The starting design was a 63-residue minibinder of three helices, modelled against a nucleotidyltransferase domain-containing protein.

Target sequence: MTRDIQPLLRKIVEILVTEYQPERIILFGSRAYGESDRTSDIDLLILKETDKSFPKRWAEVCELTAEIVGTIPFSPLVITPAELEKRCAKGDQFFEEILTRGKVLYARRG

Starting binder sequence: GESLTKEEDEEARKQLEGVKEFLREFAKDNPGIDLEEAEKEVAEMPLDQRKSMYRAYQKMRKR

Computed backbone of the complex, before any changes:
Amino acid sequence: MTRDIQPLLRKIVEILVTEYQPERIILFGSRAYGESDRTSDIDLLILKETDKSFPKRWAEVCELTAEIVGTIPFSPLVITPAELEKRCAKGDQFFEEILTRGKVLYARRG
Amino acid sequence: GESLTKEEDEEARKQLEGVKEFLREFAKDNPGIDLEEAEKEVAEMPLDQRKSMYRAYQKMRKR
Repeated sequence: MTRDIQPLLRKIVEILVTEYQPERIILFGSRAYGESDRTSDIDLLILKETDKSFPKRWAEVCELTAEIVGTIPFSPLVITPAELEKRCAKGDQFFEEILTRGKVLYARRG
Repeated sequence: GESLTKEEDEEARKQLEGVKEFLREFAKDNPGIDLEEAEKEVAEMPLDQRKSMYRAYQKMRKR
């Protein structure tokens, strides 16, 4: 009962939707696939149109969520729709696994 | 401030090189990316963020 991170994930999603306005947020990795423990990363694939460099995208999300994430290992992988499309066209198994096994936490257009 | 211990410094250097490799992989699909600037930004990144990025790269390489 005490290992549930759902309230934390909801708060992260709320902050990002409000302040970052991504197209989609997908939880992946061990926390999505049922193999996590207390030390597991929170792995998020964040689909967002942006011209910023990969490190700047990463840092920006970390800054927005820092207060609620605290010291929990956090990996906000921010990619653009075009970047995701290119990886999928190449048969990139890492991204294909995320899209098939990941948990969609947010999808814009409603 | 003071430098890291020798073991911590070596580990941090290894993680930085791994993250630079990650950026190079990512840049292959994104020809407009300024790779030199991105590597510089990673070098200036807080250590916790760089560690997380390194772990993400390791997952990406796995299979």

Nothing here was measured: the structures and every verdict on binding came from computation.

The binder's first helix lay across target F54 and P55 and reached the charged patch of E83, K86, R87 and K90. Its second helix covered target P55 and K56. The third ran past target W58 toward the acidic pair D41 and D43 and the aromatic pair F94 and F95. Each round changed the incumbent, meaning the best design so far.

Round 1 tried F22→H + S52→N, and predicted affinity fell. Binder F22 had rested against target F54, whereas the more polar histidine found no steady partner. Binder S52 had hydrogen-bonded to target F74 and S75, but asparagine only grazed that strand. Either loss could explain the result, and the starting design stayed.

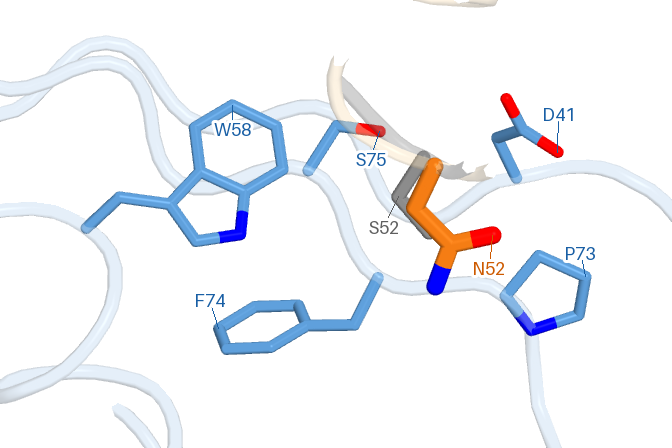
S52→N near target W58, F74 and S75, with the old side chain gray, the new one orange and target residues blue. Dashes in these pictures mark polar contacts in a single prediction; the discussion ignores those that don't recur across predictions.

In round 2, E41→F + M53→R was predicted to be strongly deleterious. No reliable placement emerged, leaving only the old contacts to reason from. Binder E41 had made a hydrogen bond to target S53 and a salt bridge to K56, neither possible for phenylalanine. Arginine put a charge where binder M53 had nestled against target F54 and W58.

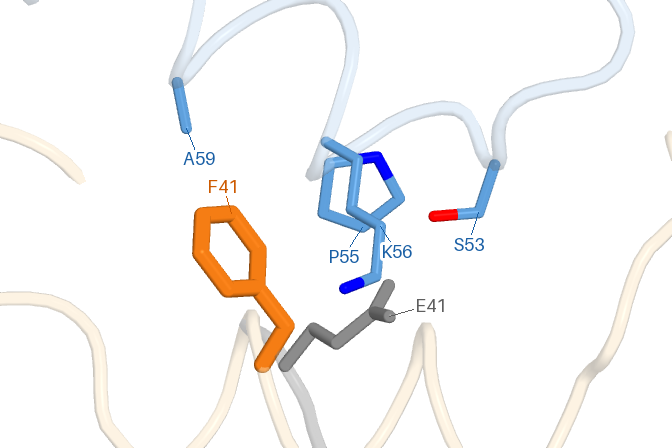
E41→F beside target S53, P55 and K56.

Round 3 brought E41→R + M53→L, which was expected to hurt badly. Again the complex could not be modelled with confidence. Arginine would face target K56 with a like charge, while leucine, though hydrophobic, branches where methionine is slim and flexible.

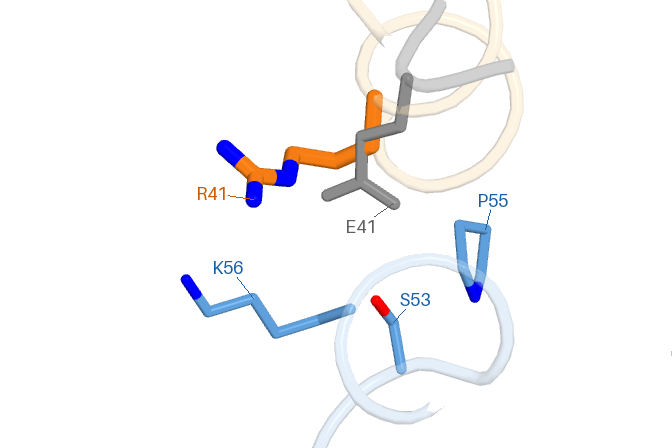
E41→R with target S53, P55 and K56.

With M53→V + M60→K in round 4, predicted affinity dropped sharply, and the binder's position was uncertain. Valine may have been too short to reach target F54 and W58. Lysine brought a charge to the spot where binder M60 had touched target F94 and F95.

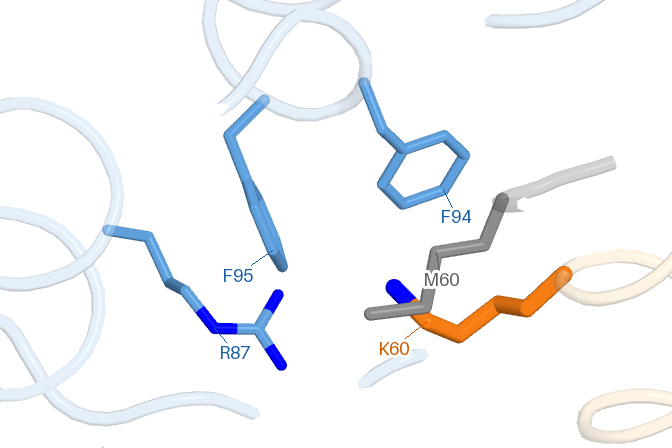
M60→K near target F94 and F95.

Round 5, N30→D + M60→I, was predicted to be deleterious. Binder N30 had lain against target E83; aspartate gained a salt bridge to K86 but sat close to E83's like charge. Isoleucine kept target F94 and exchanged F95 for L77. Binder M53 also lost target F54, so repulsion and disturbed packing were both plausible causes.

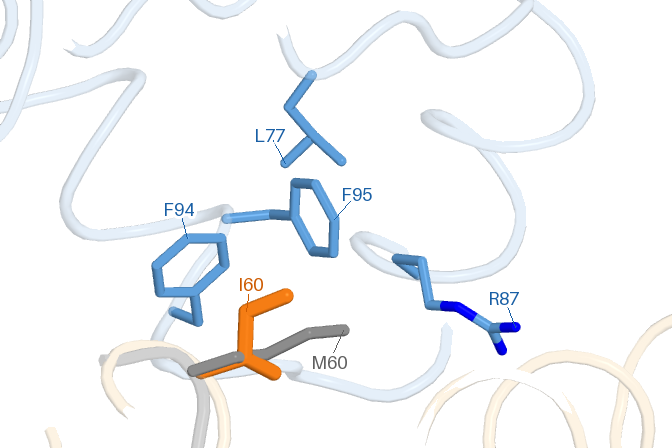
M60→I among target L77, F94 and F95.

Round 6 tested M45→F + R63→L, and predicted affinity fell steeply, with no dependable model of the complex. Binder M45 had leaned on target P55, where a rigid ring might fit poorly. Binder R63 had only brushed target Q93, so its contacts offered little explanation.

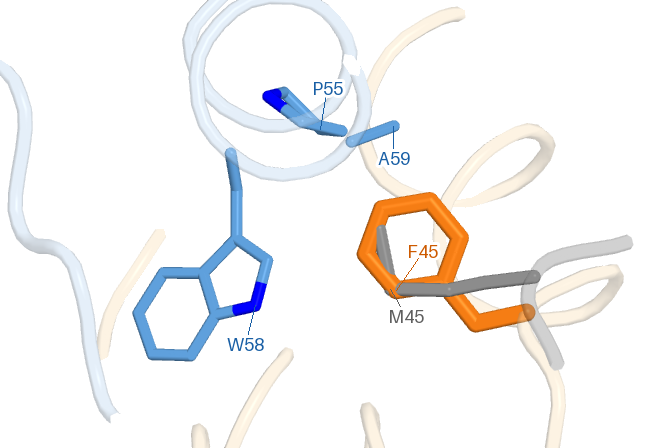
M45→F beside target P55, W58 and A59.

In round 7, I33→M + R63→Q was predicted to be beneficial. Binder position 33 had no steady target contact before or after, and glutamine gave up the arginine's faint touch on target Q93. The contacts did not explain the gain. Both changes entered the incumbent.

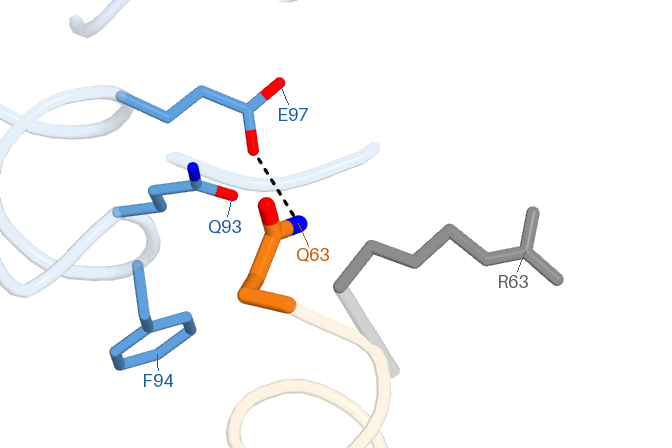
R63→Q near target Q93, F94 and E97.

Round 8 made F26→W + M45→I, a pair expected to hurt considerably. Binder F26 had contacted target F54 and I79. Tryptophan kept I79 and reached E83, R87 and F95, but left F54. Isoleucine held target P55 and added W58, while binder L23 lost P55. The new contacts apparently did not make up for loosening the first helix from F54 and P55.

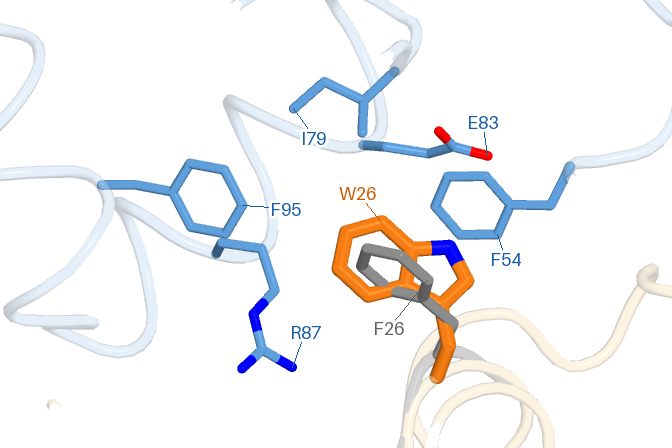
F26→W among target F54, I79, E83, R87 and F95.

For round 9 the changes were F26→L + D29→I, and predicted affinity rose. Leucine kept target F54 while letting go of I79. Isoleucine surrendered the aspartate's salt bridges to target R87 and K90, but lay against E83, K86, R87 and K90 and retained the backbone hydrogen bond to K86. Long charged side chains have hydrocarbon stems, which may have suited it. Binder N30 also gained a hydrogen bond to target E83, and binder K59 a salt bridge to target D41. Both changes were carried forward.

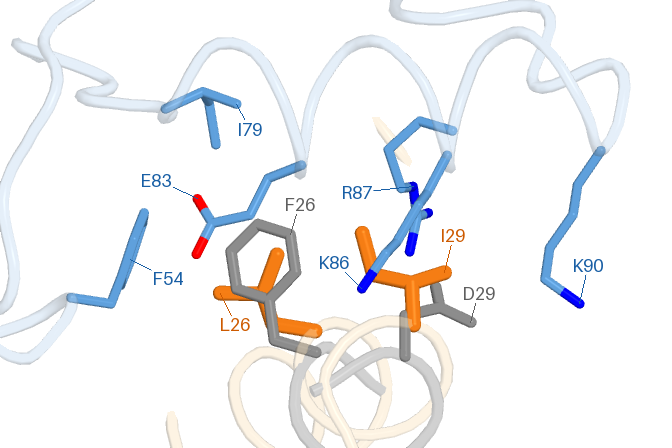
D29→I + F26→L with target F54, E83, K86, R87 and K90.

Round 10, I29→E + Q49→F, was predicted to be highly deleterious. Glutamate restored the salt bridges to target R87 and K90 but lost isoleucine's packing. Phenylalanine kept the glutamine's contacts with target A59 and C62 and added E63. Elsewhere, binder F22 moved from target F54 to W58, and the hydrogen bonds from binder E25 and N30 disappeared, suggesting that the first helix had shifted.

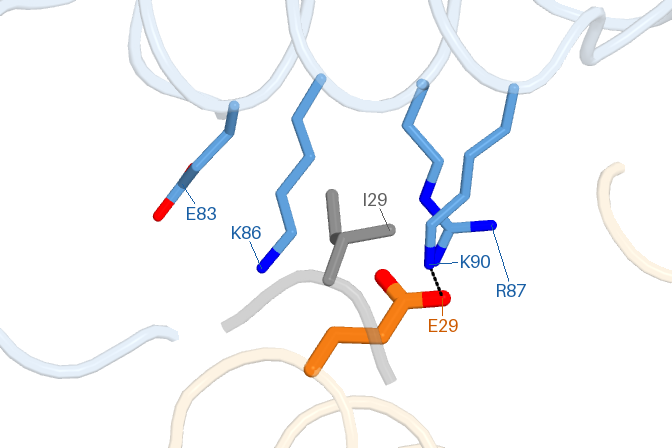
I29→E facing target E83, K86, R87 and K90.

Predicted affinity plunged with round 11's L26→V + A38→I, and no trustworthy arrangement was found. Valine might have fallen short of target F54, which leucine had reached. Isoleucine might have crowded target P55, which the binder's small A38 already touched.

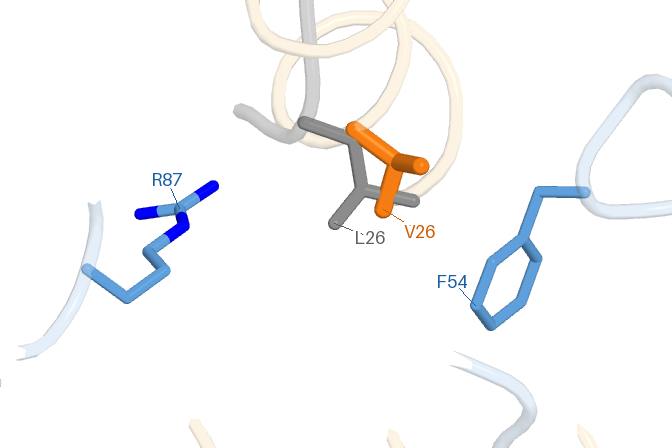
L26→V near target F54 and R87.

In round 12, V42→M + K59→M was expected to hurt greatly. How this variant would sit remained unresolved. Methionine at binder position 59 could not reproduce lysine's salt bridges to target D41 and D43, and at 42 it added length where valine already met target P55.

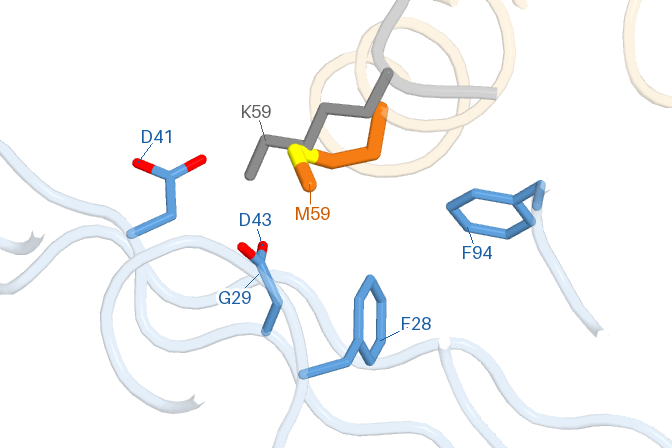
K59→M beside target D41, D43 and F94.

Round 13 introduced E25→D + A56→T, which was expected to help. Binder E25 had made a backbone hydrogen bond with target R87, and the shorter aspartate formed a salt bridge to it instead. Threonine kept alanine's contact with target W58 and extended to L77, perhaps filling a small gap. Binder S52 also settled against target S75. Both changes joined the incumbent, with neither separately creditable.

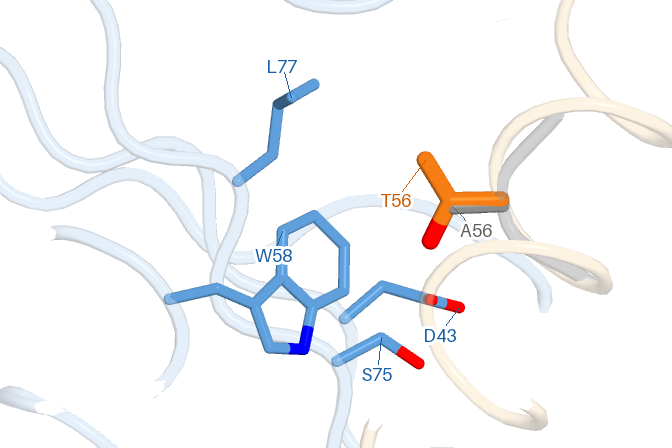
A56→T with target W58, S75 and L77.

With E41→I + Q49→R in round 14, predicted affinity fell a long way. Isoleucine still touched target P55 and K56, but lost the hydrogen bond to S53 and the salt bridge to K56. Arginine kept target C62, left A59 and hydrogen-bonded to the backbone of G70 and I72. Binder D25 and I29 also lost bonds to target R87 and K86, so the damage appeared to spread to the first helix.

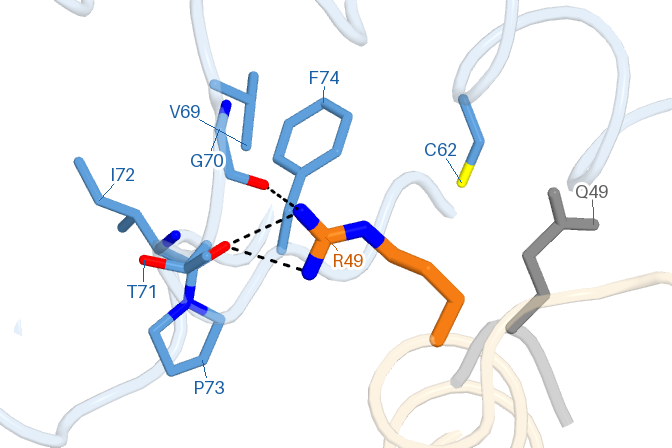
Q49→R near target C62, G70 and I72.

Round 15, F22→S + E41→K, was predicted to be severely deleterious and gave no convincing bound structure. Serine removed the ring that had met target F54, and lysine replaced an attraction to target K56 with a likely repulsion.

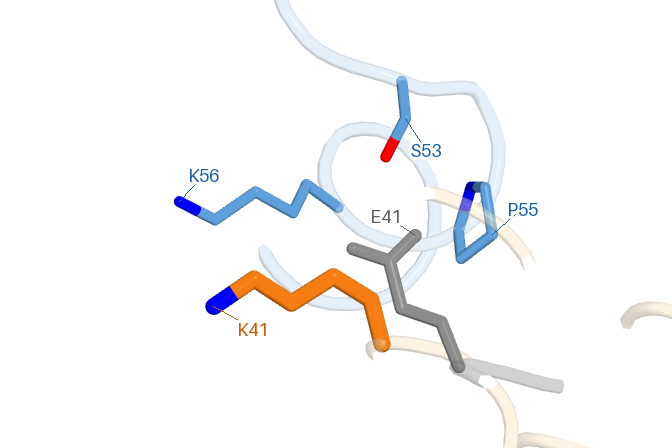
E41→K beside target S53, P55 and K56.

In round 16, E41→Q + M53→F was expected to hurt heavily, and the binder again could not be placed reliably. Glutamine preserved glutamate's shape but lacked the charge to pair with target K56. Phenylalanine may have been too stiff for methionine's place against target F54 and W58.

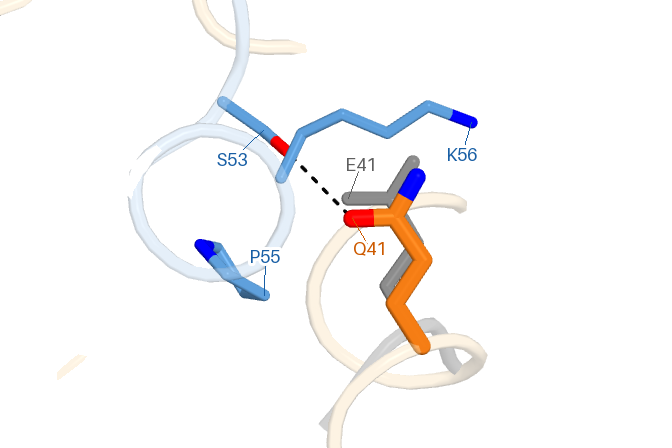
E41→Q with target S53, P55 and K56.

The best design was therefore the incumbent from round 13, carrying E25→D + F26→L + D29→I + I33→M + A56→T + R63→Q. Its predicted affinity was far above that of the start, and its interface was modelled with confidence. In this model binder Q63 touched target Q93 and F94 and hydrogen-bonded to E97, contacts not established when it was introduced.

Final binder sequence: GESLTKEEDEEARKQLEGVKEFLRDLAKINPGMDLEEAEKEVAEMPLDQRKSMYRTYQKMRKQ

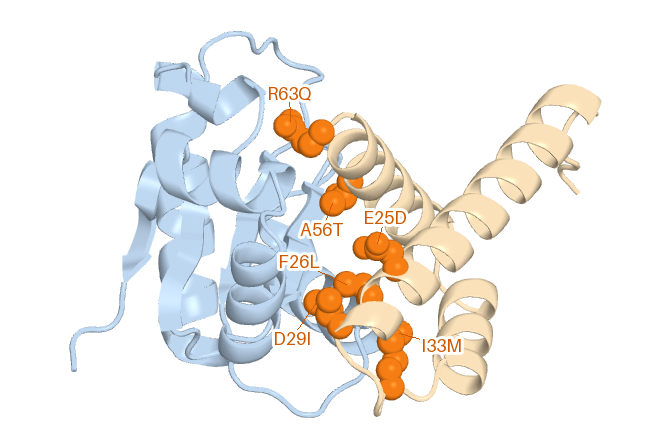
The final complex, with the target pale blue, the binder pale orange and side chains that differ from the start as orange spheres.

Every round paired two changes, so the preferences at single positions remain inferences. The predictions favored hydrophobic cover for target F54, P55 and W58, supplied by binder F22, L23, L26, A38, V42, M45 and M53. Fit seemed to matter as much as hydrophobicity: leucine at 26 appeared in an improved design, while tryptophan and valine did not, and every variant replacing M53 fared much worse. Nearby, the favored design had a compact threonine at 56 against target W58 and L77, and methionine at 60 against F94.

Around that core, the predictions favored binder E41 opposite target K56, binder R55 and K59 at the target's D41/D43 patch, and binder D25 opposite target R87. Neutral polar residues stayed at binder 30, 49 and 52. At binder 29, isoleucine was preferred to an acid despite the basic surroundings. The predictions argued against removing the charge at binder 41 or 59, putting an acid at 30 beside target E83, adding bulk around target P55, or trading contact with F54 for new contacts elsewhere.